# Flavohemoprotein and a Three-Helix Minibinder: Side Chains at the Modelled Interface

The target is a bacterial flavohemoprotein, also called flavohemoglobin or nitric oxide dioxygenase.

Target sequence: MTPETIKIVKSTAPVVKEKGKEITERMYEIAFNERPEYRRFFENTHMKSPEEGRKQAAKLAASVYAYASHIDELEKLGNAVEQIAHAHVNTRVIAEQYPVIGECLLAAMKDILGDAATPEVMEAWTEAYNSLADIFITREKEIYRQQDKKMQAKLK

Starting binder sequence: SSEELIAELEEMVERVLDELREVRSREERDRVVDDGLDELEAFVRRNGGGMSDEVRERVEFYFDVIYFLSM

Structure prediction before any mutation:
């Protein structure tokens, strides 16, 4: 990521966080009402109740906002990234989820931020999310691979 | 001292991270995050009058780290 992207993301993160509730509700509307192909990534909690699905989306959005606030200090987050990746694998998060969730989040941000969602702002946040997603996809893929090797060794 | 407070804070956050690694459900994950936030809030309440700027900055950073664990 460029210094300009980091600057834009860090400077806009407080406004995005302030509107987090509205963005979360919009993410949910997109996933369930407008883009039914995205529904399955929220469906387990939604089948329990729509309220639980909205809580899941709110927590995800808050985590992305927290990441954005520290995007230039990723090495300080490195231990947290490892522990989150293991939690994701243990709860069966898959790589396909990341671009879908990103599209919902970014579309919701654009809608809710209105005029503040300039092309420059949206491009910066897209790059920031894709960088975050790649970090987790890469690490989680390796953890899944290590678990498969461990299971195959035990079966021998 | 500020060094002692930072060490206590780091140990607390390390425990939260270790618990997170072992969760087996979304509900367990949410519980670990919520408990971590509660523990950090209690730390602030307990030490508010004695926190230097360095400790305050570290606390704010760790609030963001624990929120990040909701990823």
């Amino acid at each position: 990521m460029t210094p300009e992207t980091i600057k834009i993301v860090k400077s806009t993160a407080p406004v995005v966080k302030e509107k987090g509730k509205e963005i979360t509700e919009r993410m949910y509307e997109i996933a369930f009402n407008e883009r039914p192909e995205y529904r399955r990534f929220f469906e387990n909690t939604h089948m329990k109740s729509p309220e639980e699905g909205r809580k899941q989306a709110a927590k995800l959005a808050a985590s992305v906002y927290a990441y954005a606030s520290h995007i230039d200090e990723l090495e300080k987050l490195g231990n947290a990234v490892e522990q989150i990746a293991h939690a994701h694998v243990n709860t069966r998060v898959i790589a396909e989820q990341y671009p879908v969730i990103g599209e919902c989040l970014l579309a919701a941000m654009k809608d809710i931020l209105g005029d503040a969602a300039t092309p420059e702002v949206m491009e910066a946040w897209t790059e920031a999310y894709n960088s975050l997603a790649d970090i987790f996809i890469t690490r989680e893929k390796e953890i899944y691979r290590q678990q498969d090797k461990k299971m195959q060794a035990k079966l021998k | 001292s500020s060094e002692e407070l930072i060490a206590e804070l780091e140990e607390m956050v390390e425990r939260v991270l270790d618990e997170l690694r072992e969760v087996r459900s979304r509900e367990e994950r949410d519980r670990v995050v919520d408990d971590g936030l509660d523990e950090l809030e209690a730390f602030v309440r307990r030490n508010g009058g004695g926190m230097s700027d360095e400790v305050r900055e570290r606390v704010e950073f760790y609030f963001d780290v624990i929120y990040f664990l909701s990823m």

Every structure and every outcome below is a structure prediction model's opinion of the interface; none of it was measured in a laboratory.

## The first helix

The first variant carries threonine in place of Arg21, near the end of the binder's first helix. The modelled interaction gets weaker, and the starting design remains the parent sequence. Arg21 forms a salt bridge with the target's Glu82, hydrogen-bonds to Gln83 and His86, and makes a backbone hydrogen bond to Asn90. With threonine, the model settles on no reliable arrangement, so new contacts cannot be read. A likely reason for the loss is that threonine is short and uncharged, and cannot pair with Glu82.

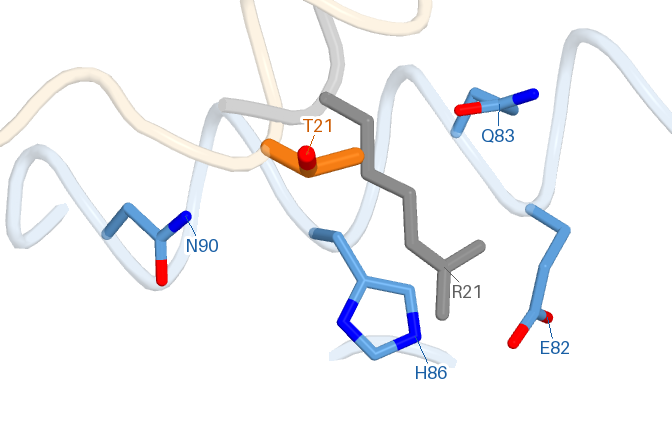
Threonine in place of the binder's Arg21, with target residues Glu82, Gln83, His86 and Asn90; the old side chain is gray, the new one orange and the target's residues blue. Only one of the repeated predictions is pictured each time, with dashes for its possible hydrogen bonds; only those that persist from model to model count as bonds in the text.

The next variant has glutamine in place of Glu14, earlier in the same helix. It is superior by the predicted score, and it becomes the parent sequence. Glu14 has no lasting contact with the target, while Gln14 just reaches the target's Asn79. The contact is slight, so any explanation is tentative: a neutral polar side chain may suit this spot better than a negative charge.

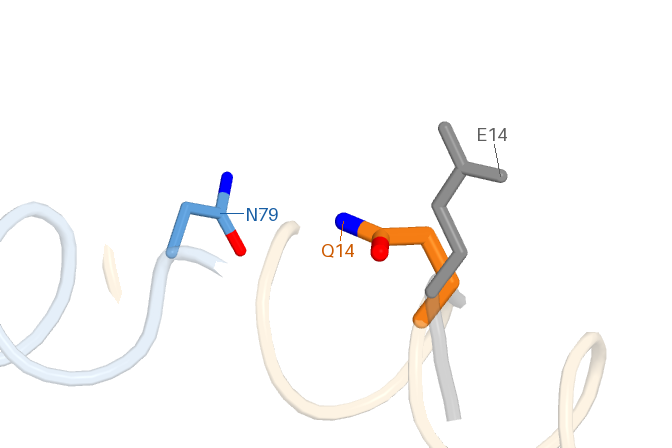
Glutamine in place of the binder's Glu14, with the target's Asn79.

## The third helix and the C-terminal end

Glutamine in place of Leu69, near the end of the third helix, comes next. The modelled interaction gets much weaker, and the parent sequence stands. Leu69 rests against the target's Ala80 and Ile84; Gln69 keeps only Ala80. Contacts from the binder's Leu17, Asp18 and Leu20 to Ala80 and Gln83 disappear too. The probable cause is a polar amide placed where a nonpolar side chain had met nonpolar neighbors.

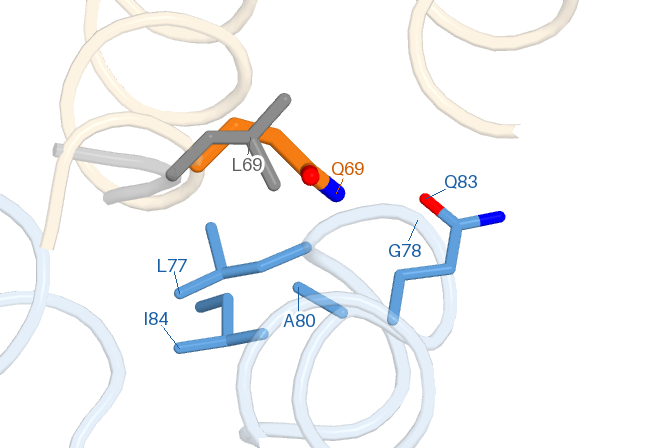
Glutamine in place of the binder's Leu69, with target residues Leu77, Gly78, Ala80, Gln83 and Ile84.

At the neighboring position, the substitution is aspartate in place of Ser70. By the predicted score this variant is inferior, and it is not carried forward. Ser70 lies against the target's Lys59, and Asp70 adds a salt bridge to that same lysine. The local contacts therefore do not explain the result. Elsewhere, Leu17 loses its backbone hydrogen bond to Gln83, and Leu20 loses its packing on Gln83 and Ile84, but whether those losses drive the outcome is unclear.

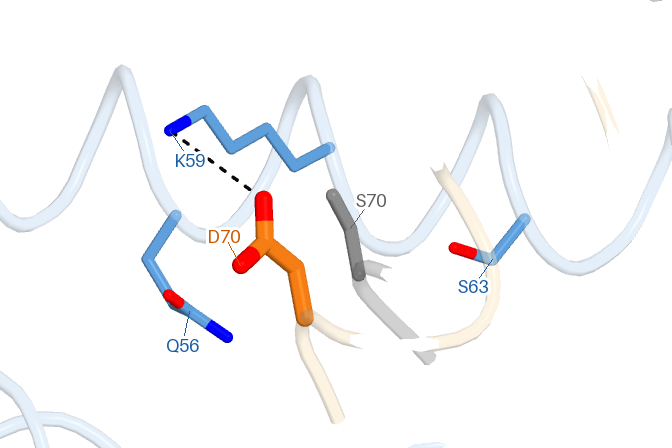
Aspartate in place of the binder's Ser70, with target residues Gln56, Lys59 and Ser63.

Asparagine in place of Asp64, nearer the start of the third helix, follows. The predicted interaction is far weaker, so the parent sequence is retained. Asp64 touches the target's Ala66 and His70 and hydrogen-bonds to His70. Asn64 touches Ala62 and Ala66 instead, and the contact with His70 is gone. Loss of the negative charge may matter here, although the whole binder also shifts in the model, which blurs the cause.

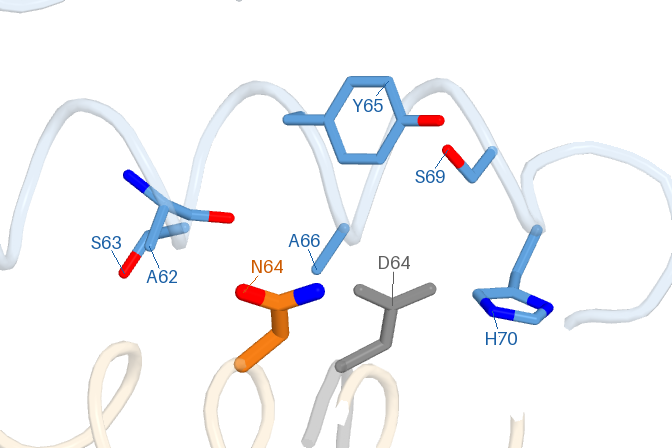
Asparagine in place of the binder's Asp64, with target residues Ala62, Ser63, Tyr65, Ala66, Ser69 and His70.

The substitution at the last residue of the chain is glutamine in place of Met71. This variant scores below its parent in the prediction and is set aside. Met71 packs against the target's Ser63, Tyr67 and Leu132, with a backbone hydrogen bond to His88. Gln71 keeps none of these and lies against Lys59, while the binder shifts. The result is consistent with a largely nonpolar site that accommodates a polar amide poorly.

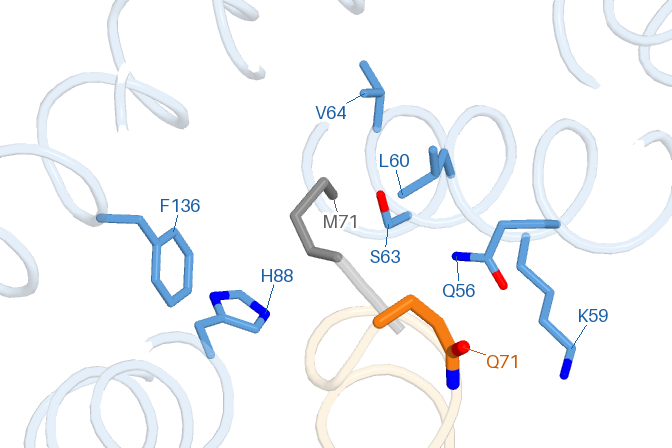
Glutamine in place of the binder's Met71, with target residues Gln56, Lys59, Leu60, Ser63, Val64, His88 and Phe136.

## The first helix and the loop after it

Position 21 returns with glutamine in place of Arg21. The modelled interaction weakens greatly, and the parent sequence does not change. Gln21 still touches the target's Gln83, but the salt bridge with Glu82, the hydrogen bonds to Gln83 and His86, and the backbone hydrogen bond to Asn90 are all lost. As with threonine, the missing positive charge is the simplest explanation: glutamine is longer and polar, yet neutral.

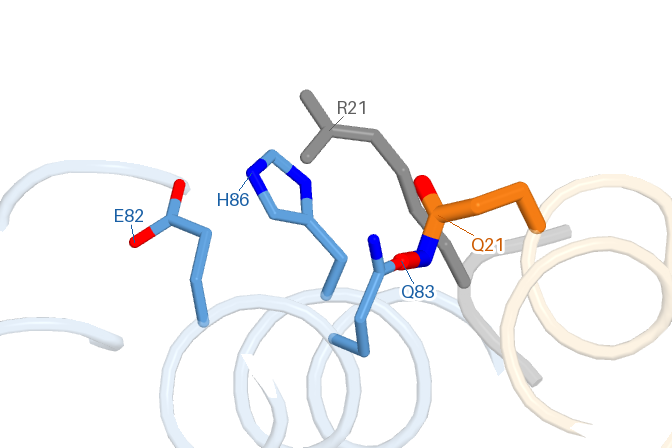
Glutamine in place of the binder's Arg21, with target residues Glu82, Gln83 and His86.

In the loop after the first helix, the variant has tyrosine in place of Arg24. The predicted score is essentially level with that of the parent sequence, which is kept. Arg24 makes only marginal contact with the target's Asn90 and Thr91, whereas Tyr24 packs against Asn90. Asp18 loses a hydrogen bond to Gln83 at the same time. The model appears to have little preference between these two large side chains.

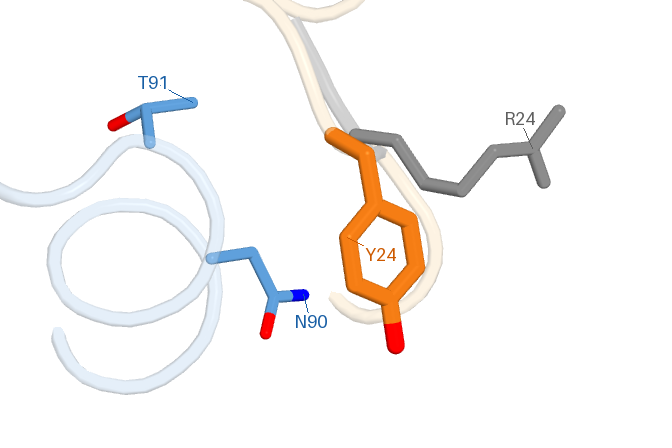
Tyrosine in place of the binder's Arg24, with target residues Asn90 and Thr91.

Back in the first helix, glutamine in place of Leu17 is modelled. The result is a weaker predicted interaction, and Leu17 stays in the parent sequence. Leu17 packs on the target's Ala80 and makes a backbone hydrogen bond to Gln83. Gln17 leaves Ala80 and rests on Gln83 without that hydrogen bond, and Leu20 no longer packs on Gln83 or Ile84. Added polarity beside Ala80 is a plausible reason.

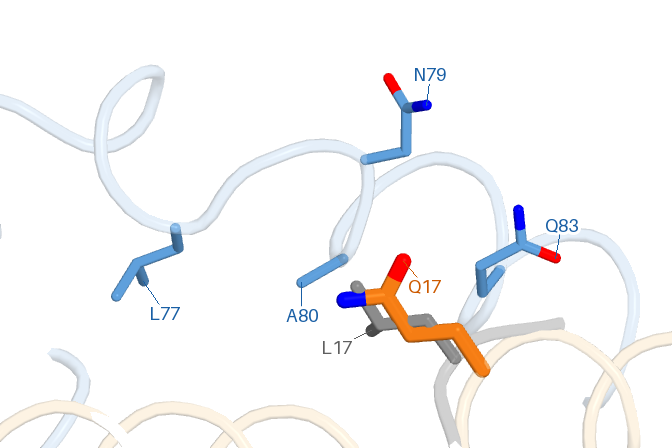
Glutamine in place of the binder's Leu17, with target residues Leu77, Asn79, Ala80 and Gln83.

The loop substitution that follows is leucine in place of Val23. It is inferior by the predicted score, leaving the parent sequence as it was. Val23 packs on the target's Ala87 and makes a backbone hydrogen bond to Asn90; Leu23 has no lasting contact at all. Both side chains are nonpolar, so the greater size of leucine is the likelier problem, though the contacts do not prove it.

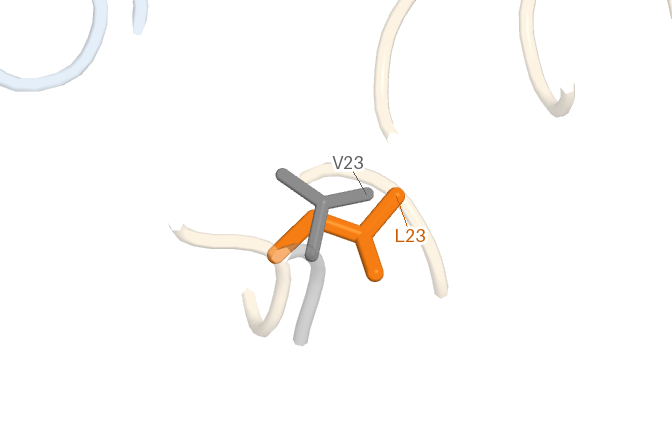
Leucine in place of the binder's Val23, with the old binder laid onto the new pose and no target residue close enough to be drawn.

## The third helix, the first helix and the C-terminal residue

Tyrosine in place of Phe68, in the third helix, gives a weaker modelled interaction, and the parent sequence is unaltered. Phe68 packs against the target's Tyr67, Leu77, Ala80, Val81 and Ile84. Tyr68 holds on to Tyr67 alone. Since both side chains are aromatic, the added hydroxyl, a polar group among mostly nonpolar neighbors, is the probable cause.

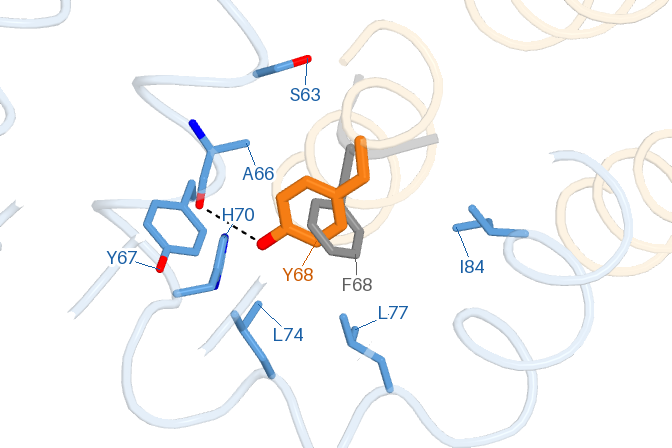
Tyrosine in place of the binder's Phe68, with target residues Ser63, Ala66, Tyr67, His70, Leu74, Leu77 and Ile84.

At position 14, the substitution is methionine in place of Gln14. The variant is inferior in the model's ranking, and Gln14 is kept. Both side chains only graze the target's Asn79, but the binder's Asp18 loses its hydrogen bond to Gln83. Methionine lacks glutamine's polar group, which may count beside a polar asparagine; contacts this slight offer weak support.

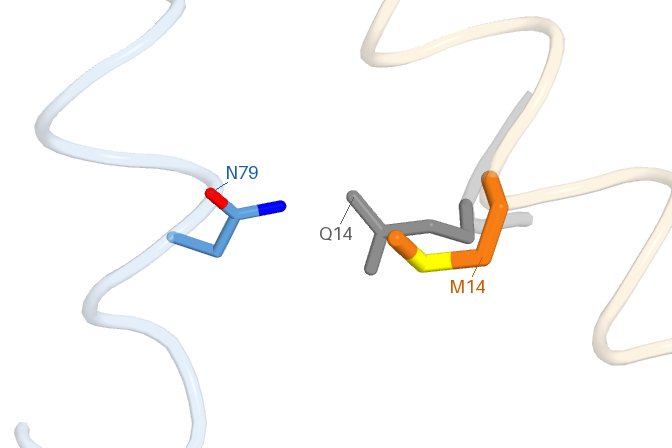
Methionine in place of the binder's Gln14, with the target's Asn79.

The chain's last residue is changed again, with phenylalanine in place of Met71. The modelled interaction gets much stronger, and this variant becomes the parent sequence, with Gln14 still present. Phe71 packs against the target's Leu60, Val64, Tyr98, Tyr129, Leu132 and Phe136, and makes backbone hydrogen bonds to Ser63 and His88. Arg26 also gains a hydrogen bond to Thr45. A nonpolar aromatic ring seems well suited to this group of aliphatic and aromatic residues.

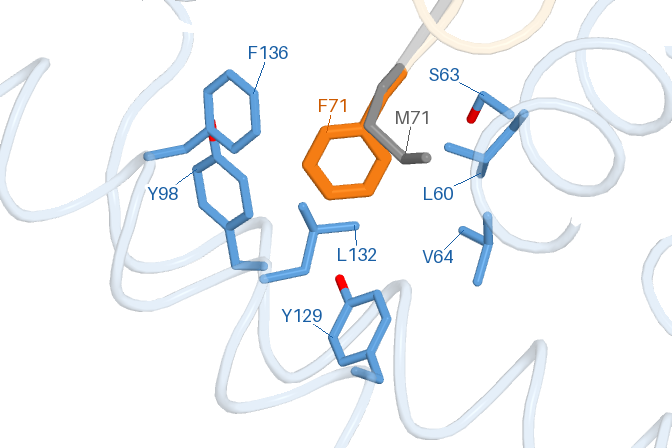
Phenylalanine in place of the binder's Met71, with target residues Leu60, Ser63, Val64, Tyr98, Tyr129, Leu132 and Phe136.

Position 68 is then varied with methionine in place of Phe68. The predicted interaction becomes far weaker, and the parent sequence remains in place. Met68 touches the target's Ala66, Tyr67, His70 and Leu77, but not the Ala80, Val81, Ile84, Leu132 and Phe136 that Phe68 also reaches. The salt bridge between the binder's Arg21 and Glu82 is lost as well. Methionine is nonpolar, so the missing aromatic ring is the likely difference.

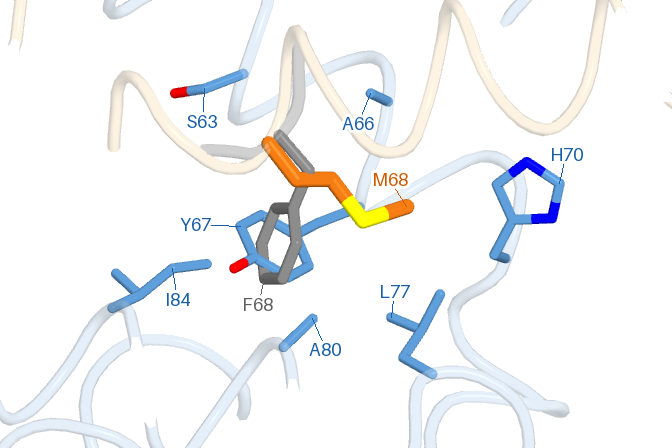
Methionine in place of the binder's Phe68, with target residues Ser63, Ala66, Tyr67, His70, Leu77, Ala80 and Ile84.

## The face of the first helix

In this variant, alanine takes the place of Leu17. The predicted score barely moves, and the parent sequence is kept. Ala17 gives up the packing on the target's Ala80 and the backbone hydrogen bond to Gln83, touching Gln83 instead. Contacts around Phe71 rearrange, with some gained and others lost. A small nonpolar side chain seems to be tolerated here.

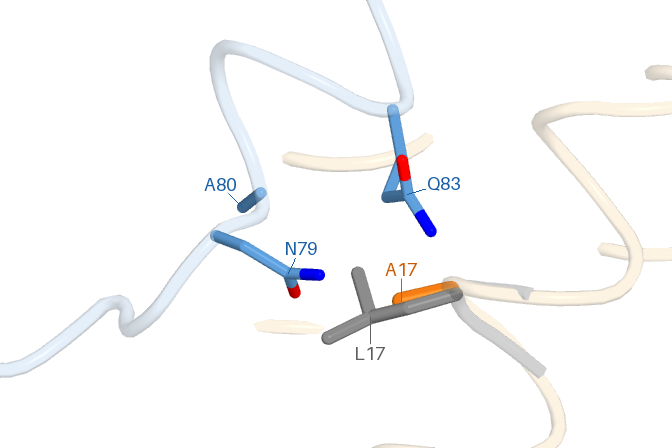
Alanine in place of the binder's Leu17, with target residues Asn79, Ala80 and Gln83.

One turn of the helix further on, serine in place of Leu20 is modelled. The interaction is predicted to be weaker, and Leu20 stays. Leu20 packs on the target's Gln83 and Ile84, while Ser20 makes only faint contact with Gln83 and Ala87. The salt bridge from Arg21 to Glu82 also vanishes. Serine is both smaller and more polar, and either property could account for the loss.

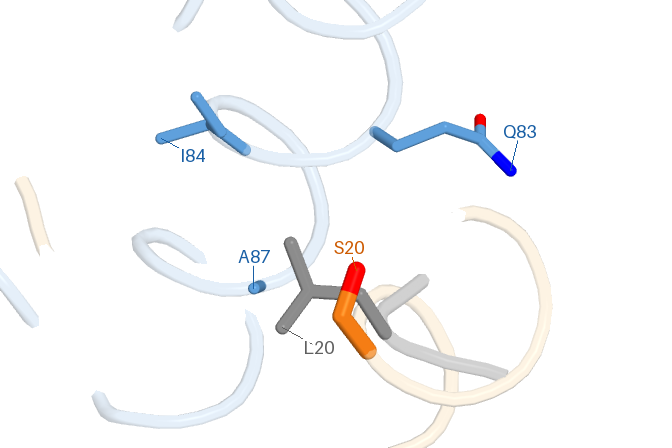
Serine in place of the binder's Leu20, with target residues Gln83, Ile84 and Ala87.

## The final sequence

The best design overall combines glutamine at position 14 with phenylalanine at position 71. By the predicted score it is far superior to the starting design.

Final binder sequence: SSEELIAELEEMVQRVLDELREVRSREERDRVVDDGLDELEAFVRRNGGGMSDEVRERVEFYFDVIYFLSF

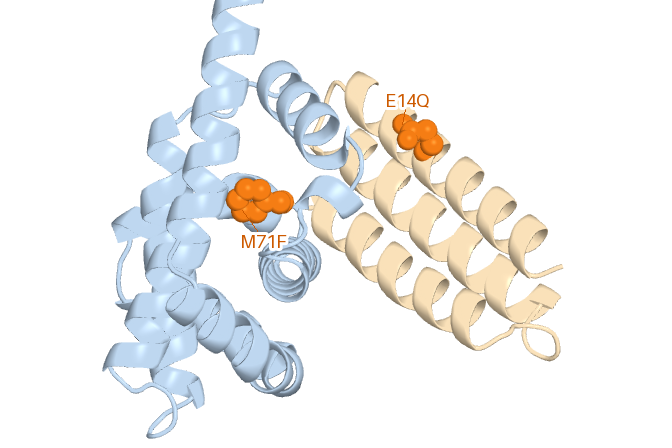
The whole final complex, with the target pale blue, the binder pale orange and the side chains that differ from the start, Gln14 and Phe71, as orange spheres.

## What this target wants from a binder

The predictions favor a nonpolar core at the end of the third helix. Position 71 wants phenylalanine: methionine ranks lower, and glutamine lower still. Position 68 also wants phenylalanine, since neither tyrosine's hydroxyl nor methionine's flexible chain replaces it. Leucine is favored over glutamine at position 69 and over serine at position 20. Position 17 accepts leucine or alanine but not glutamine, although the alanine and glutamine variants were judged in different parent sequences.

Charge matters at particular points. Arginine at position 21, facing the target's Glu82, outranks both neutral replacements. Aspartate at position 64, near His70, outranks asparagine, with some doubt because the pose shifts. Yet a new salt bridge is no guarantee: aspartate at position 70 gains one with Lys59 and still ranks below serine.

The remaining positions give gentler guidance. Glutamine is favored at position 14 over glutamate and methionine, despite slight contact with Asn79. Valine suits position 23 better than leucine, while position 24 takes arginine or tyrosine about equally. Above all, the predictions advise against polar groups in the nonpolar core and against removing the charge at position 21.